# Reshaping a minibinder for a Pseudomonas type III secretion effector

An arginine projects from a helix of this Pseudomonas type III secretion effector protein, placing a positive charge beside a hydrophobic patch. Facing it is a 70-residue minibinder built from strands and loops. All structures and outcomes here are computed predictions, not laboratory measurements.

Target sequence: MAITLNVSYPPLSKQTDAYTIKNPQQVTNAFTITEASEAADTLKLGDQEKISQLKEFLKDYDMTSISTAELKKVGRRLFDDGMISERAFGMFISGDGASDANGRQTNTHVKFNGIALFNEQLEDTVAYFKTDPRISKRDGAMDHLQSMVEANQAINALAYFVKSTHSNLSVNERA

Starting binder sequence: MRVRVFRYDDDDGLTLFNIWIYDGDDLVAYAEVFQRESDEPPTVTIDDDEVTVTYRNLDGDLVTRRFRVR

Predicted complex (target, then binder):
């Protein structure tokens, strides 16, 4: 039996619309990173050249005002460089979830707060898992949750580097 | 059993498929599949209480995943 690709992605109970961010101004949460060493560890960055290259790549991005198209480009760079897993990369590709009736992404240039988006999607998934304790035991359910956790860790590490005012961050922030 | 498949492209030749497998209204399995856009999409086969997902992964290897619903 061949697979039909015309089914919309359902974040828990949503259909084809973009996820509606409840707190679009919120930039801090349980994943917020304030230390350079934590941000570097999160993205598996072991040397200053890689950190500098990442900061140069990120110079025109803002994790709090970002589109699905931009998330895809950022995610692809991180994945190709080994900074995130395939699992986390999937969250960057899917973005805000906006899709047409055939399950294809739409409105990929609409900007949103990516930090809020990733955190709220995770919180909604956790809430869904709480509705029935058997949900978390199904094949792939914990992998999906892990994808969201890793994506939250990654986007907060990126946000740290975007906001960093230290061109020589490694000298002052490595433990 | 029902299968819902969602497709997301990274615009650089990769495709992500999110595959949700239901027994009635109950989610019983979930799979994420990455492959090259040029490859055939995943094949999902349902036989009684077993779902099989077959696809060519990013390395070009044919992969088979099996899910038992009980």

Each step makes one or two swaps in the working design, the best binder so far.

## Step 1: Tyr8Val/Ala29Val

What do valines in strands 1 and 3 do?

Prediction: The variant scores below the starting design. Binder Tyr8 originally rests against target Ser94 and Gln105, while binder Ala29 grazes target Arg138 and Asp139. The variant cannot be placed reliably, and either swap could be responsible.

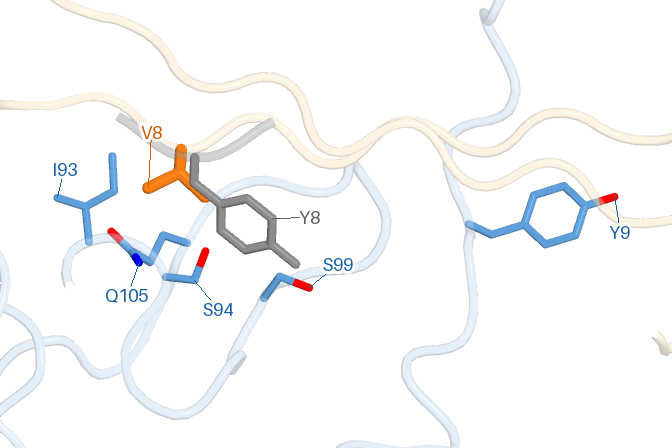
Tyr8Val near target Ile93, Ser94 and Gln105, with the old side chain gray, the new one orange and target residues blue. Each close-up shows one of several predicted models, with close polar atoms joined by dashes; the description keeps to bonds found in a majority of the models.

## Step 2: Asp11Glu

Does lengthening a loop acid matter?

Prediction: It scores level with the working design and is not kept. The aspartate has no stable partner, and the glutamate only brushes target Lys73. New contacts elsewhere, near the target's N-terminus, bring no net benefit.

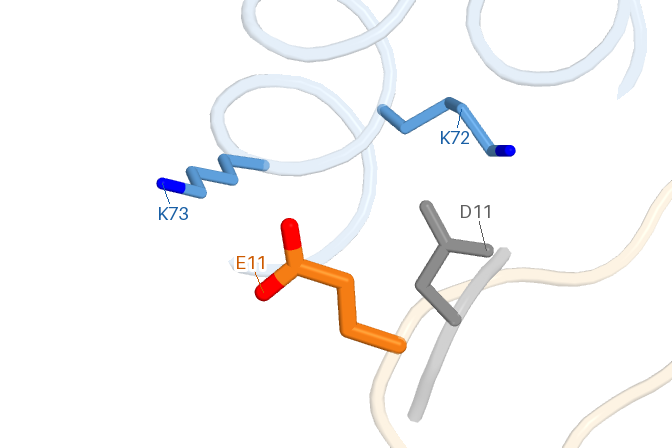
Asp11Glu beside target Lys72 and Lys73.

## Step 3: Phe6Met/Asp11Ser

How do a flexible methionine in strand 1 and a loop serine fare?

Prediction: This pair scores below the working design and is dropped. Neither original residue touches the target consistently, and the variant's placement is uncertain, so contacts leave the result unexplained.

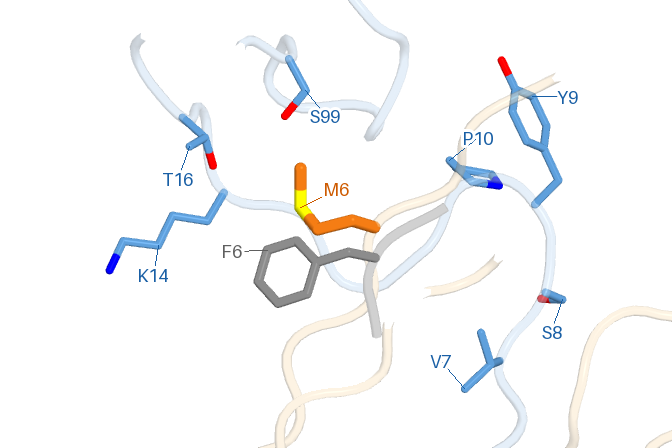
Phe6Met near target Tyr9, Pro10 and Ser99.

## Step 4: Tyr8Phe/Phe67Leu

What if strand 1 loses a hydroxyl and strand 6 loses a ring?

Prediction: The result scores above the working design, and both swaps carry forward. Binder Phe8 keeps target Ser94 and Gln105 and adds Ile93 and Gly97, a patch that may suit a less polar ring. Binder Leu67 lies against target Asp139, as the phenylalanine does.

The binder also shifts, and its Arg68 gains a backbone hydrogen bond to target Asp139. Neither swap can take sole credit.

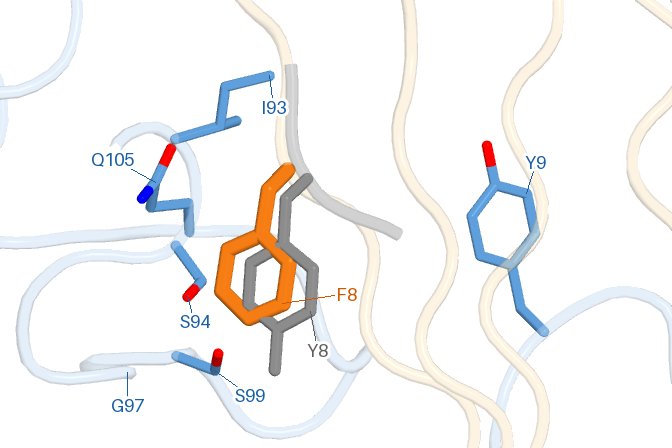
Tyr8Phe among target Ile93, Ser94, Gly97 and Gln105.

## Step 5: Tyr30Trp

What comes of a larger aromatic in strand 3?

Prediction: Tryptophan scores far above the working design and is kept. Binder Tyr30 leans on target His144 and shares a backbone hydrogen bond with target Asp139. Trp30 preserves both and also reaches target Tyr128, Phe129, Arg138, Gly140 and Ala141. The broad indole probably fills a hollow between helices and loop that tyrosine only partly occupies.

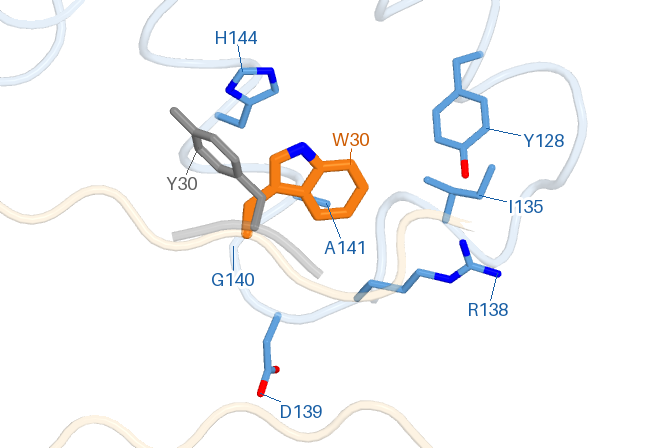
Tyr30Trp with target Tyr128, Arg138, Ala141 and His144.

## Step 6: Phe8Ile/Arg68Leu

How does the design respond to branched hydrophobic side chains in strands 1 and 6?

Prediction: It scores far below the working design, which stands. Binder Ile8 retains target Ile93, Ser94 and Gln105 but misses Gly97, and neighboring binder Arg7 loses its backbone bond to target Gln105. Binder Leu68 keeps the backbone bond to target Asp139 but offers that acid no positive charge. Losing the ring, the charge or both could explain the fall.

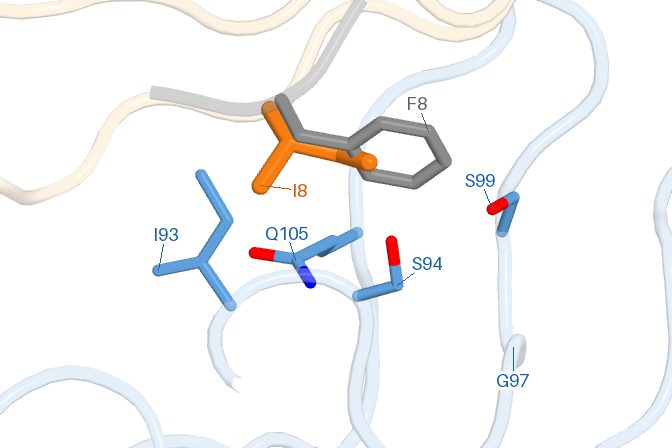
Phe8Ile near target Ile93, Ser94, Gly97 and Gln105.

## Step 7: Asp10Glu/Leu67Tyr

What about a longer loop acid together with tyrosine in strand 6?

Prediction: Together they score below the working design and are discarded. Like the aspartate, binder Glu10 forms a salt bridge with target Arg76 and touches target Phe89 and Ile93. Binder Tyr67 still meets target Asp139. However, binder Asp12 loses its bridge to Arg76 and binder Phe8 leaves Ile93, suggesting a disturbed fit around the loop, though either swap may be the cause.

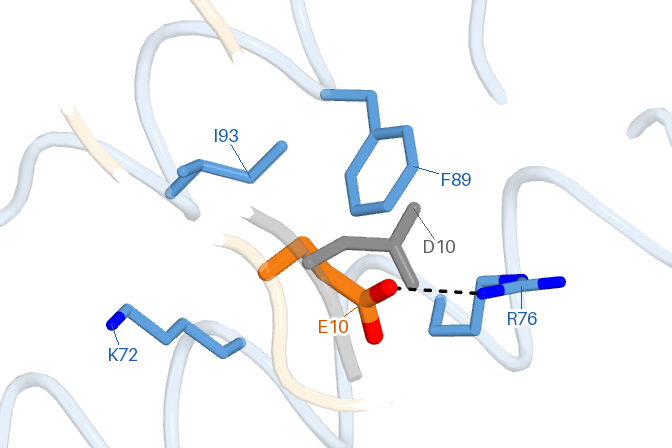
Asp10Glu beside target Arg76, Phe89 and Ile93.

## Step 8: Asn18Ala

What happens when a strand 2 asparagine is trimmed?

Prediction: The two designs score about the same, so asparagine stays. Neither side chain holds a lasting target contact. The binder shifts, gaining some contacts and losing others, which may cancel out.

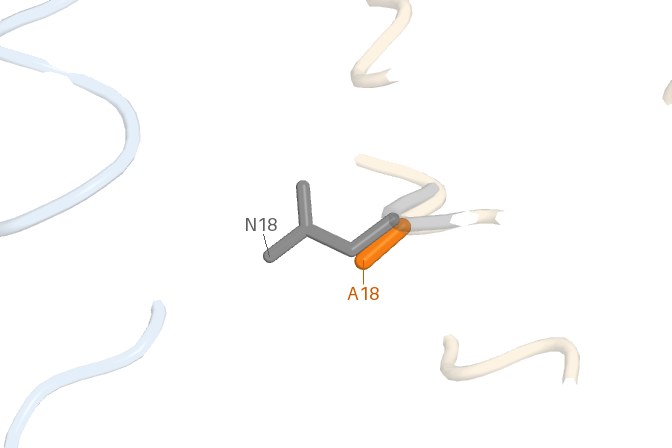
Asn18Ala, with no target residue near enough to draw.

## Step 9: Glu32His/Leu67Phe

How does histidine in strand 3 combine with the original phenylalanine in strand 6?

Prediction: The combination scores below the working design and is set aside. Binder Glu32 hydrogen-bonds to target His144 and Ser147, whereas the histidine engages only His144. Binder position 67 touches target Asp139 either way. The missing serine bond may matter, but so may the returning ring.

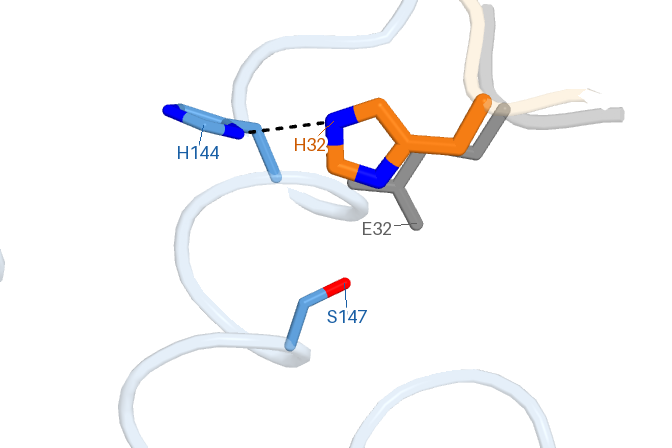
Glu32His facing target His144 and Ser147.

## Step 10: Asp9Arg

What does reversing this strand 1 charge do?

Prediction: Arginine scores far below the working design, so aspartate remains. Both make a backbone hydrogen bond to target Lys72, and the contacts do not account for the drop. One possibility is repulsion from the positive target surface around Lys72 and Arg76.

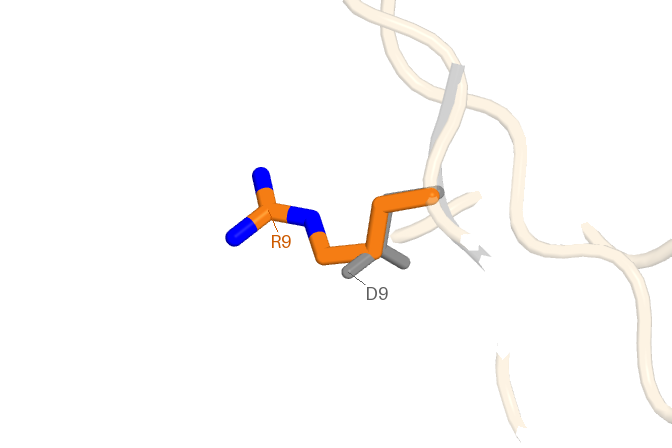
Asp9Arg, with no target residue within drawing range.

## Step 11: Asp10Tyr

What if an aromatic replaces this loop acid?

Prediction: The swap scores far below the working design and is rejected. Binder Asp10 pairs with target Arg76 while tucked against target Phe89 and Ile93. With tyrosine, no dependable arrangement emerges. The neutral ring cannot form that salt bridge and may also be too bulky.

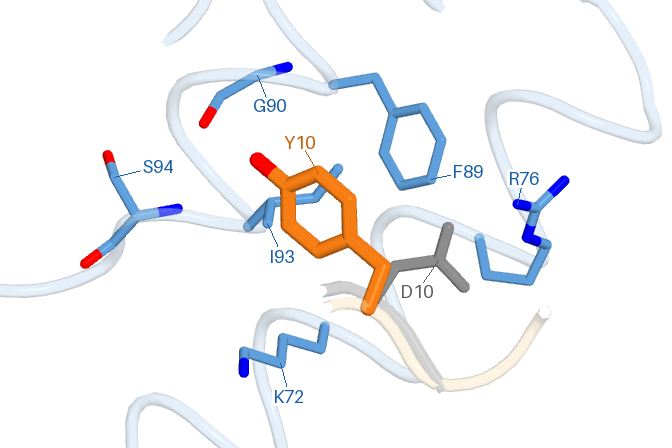
Asp10Tyr laid onto the earlier design's pose, near target Arg76, Phe89 and Ile93.

## Step 12: Leu14Ile/Phe34Leu

Does reshaping hydrophobic side chains in strands 2 and 3 make a difference?

Prediction: This variant scores above the working design and replaces it. Binder Leu14 only skims target Arg76 and Ile93, while isoleucine settles against target Arg76 and Phe89. Binder Leu34 keeps target Glu86 and exchanges Gly90 and Ile93 for Phe89.

Nearby, binder Asp11 gains a salt bridge to target Lys72, and binder Asp12 a backbone hydrogen bond to target Arg76. The two swaps together may seat the acidic loop more snugly.

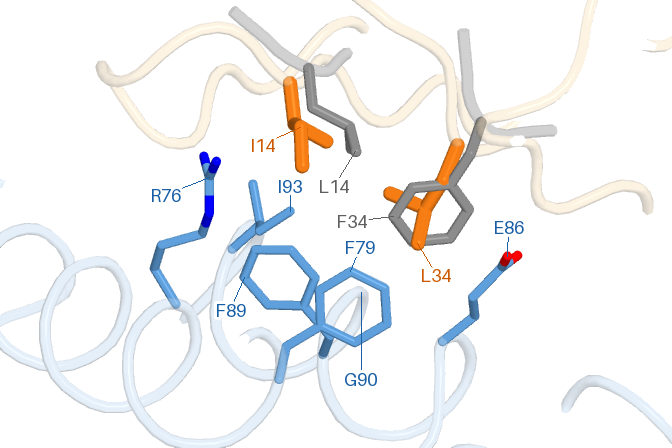
Leu14Ile/Phe34Leu near target Arg76, Glu86 and Phe89.

## Step 13: Arg7Glu/Asp26Glu

What follows from glutamates in strands 1 and 3?

Prediction: They score on a par with the working design and are not adopted. Binder Glu7 keeps the backbone bonds to target Gly103 and Gln105 and adds a salt bridge to target Arg104. Either acid at binder position 26 pairs with target Arg138. Binder Trp20 loses target His144, perhaps offsetting the new bridge.

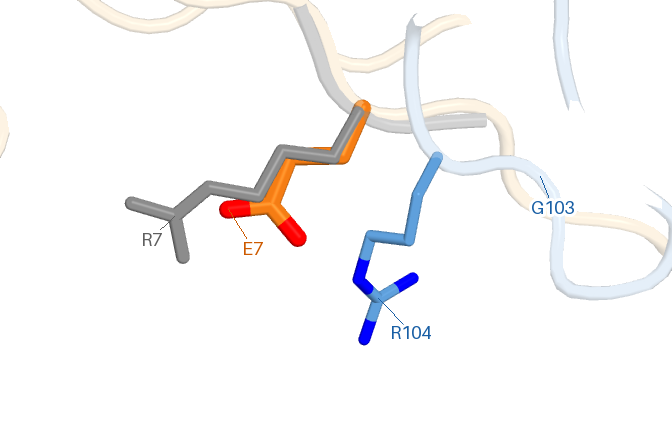
Arg7Glu beside target Gly103 and Arg104.

## Step 14: Tyr22Gln/Asp25Arg

How do glutamine in strand 2 and arginine in the following loop compare?

Prediction: The variant scores about even, leaving the working design unchanged. The old residues lack steady contacts, and the new ones merely graze the target around Leu12, suggesting that these positions are peripheral.

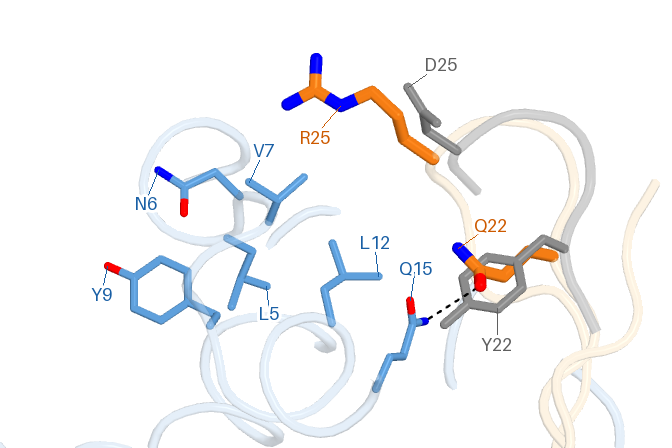
Tyr22Gln/Asp25Arg near target Asn6, Val7 and Leu12.

## Step 15: Arg7Glu

What does this strand 1 swap do alone?

Prediction: It scores level with the working design, and arginine stays. The salt bridge to target Arg104 forms again and the backbone bonds persist, while binder Trp20 and Trp30 lose target His144 and Tyr128, respectively. Here the backbone probably matters more than the charge, since exposed salt bridges compete with water.

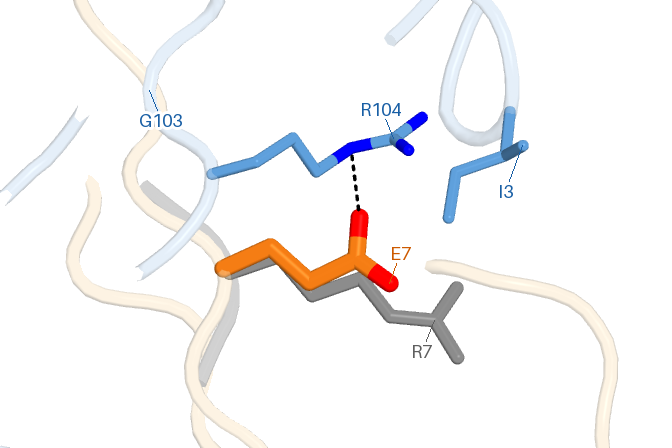
Arg7Glu with target Ile3, Gly103 and Arg104.

## Step 16: Ala29Asp/Glu32Tyr

What if strand 3 gains one acid and trades another for a ring?

Prediction: The pair scores much like the working design and is not retained. Where alanine hardly reaches the target, binder Asp29 hydrogen-bonds to the backbone of target Gly140 and Ala141. Binder Tyr32 keeps target His144 but loses Ser147, and binder Asp26 loses its bridge to target Arg138. The gains and losses may balance.

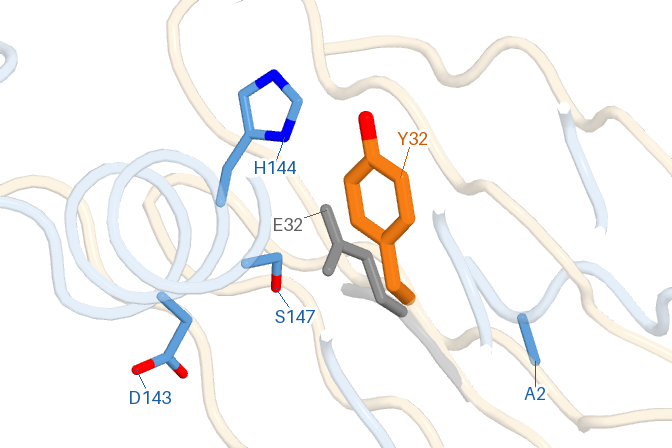
Glu32Tyr near target Asp143, His144 and Ser147.

## The design with Tyr8Phe/Leu14Ile/Tyr30Trp/Phe34Leu/Phe67Leu

The best design overall comes from step 12. It scores far above the start, and its interface is predicted with confidence.

Final binder sequence: MRVRVFRFDDDDGITLFNIWIYDGDDLVAWAEVLQRESDEPPTVTIDDDEVTVTYRNLDGDLVTRRLRVR

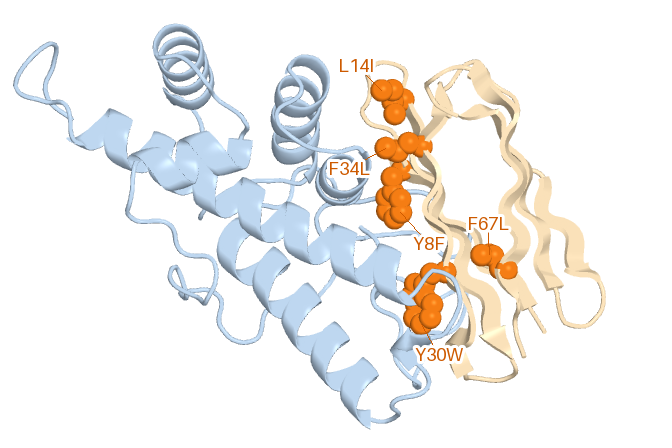
The final complex, with the target pale blue, the binder pale orange and side chains that differ from the start as orange spheres.

## What this target wants

The predictions favor tryptophan at binder position 30, between target Tyr128, Phe129 and His144. It is the only gain traced to a single swap. They also favor binder Phe8 against target Ile93 and Gly97, binder Ile14 and Leu34 around target Phe89, and binder Leu67 at target Asp139, although these come from paired swaps.

Acidic binder residues 9 to 12 appear to suit target Lys72 and Arg76. Further modelled support comes from backbone pairing at binder positions 7 and 30, binder Glu32 bonding to target His144 and Ser147, and binder Arg68 pairing with target Asp139.

The predictions argue against arginine at binder position 9 and tyrosine at 10 and, less certainly, against removing the ring at 8. Extra contacts alone are no guarantee, as a new salt bridge at binder position 7 brings no predicted gain.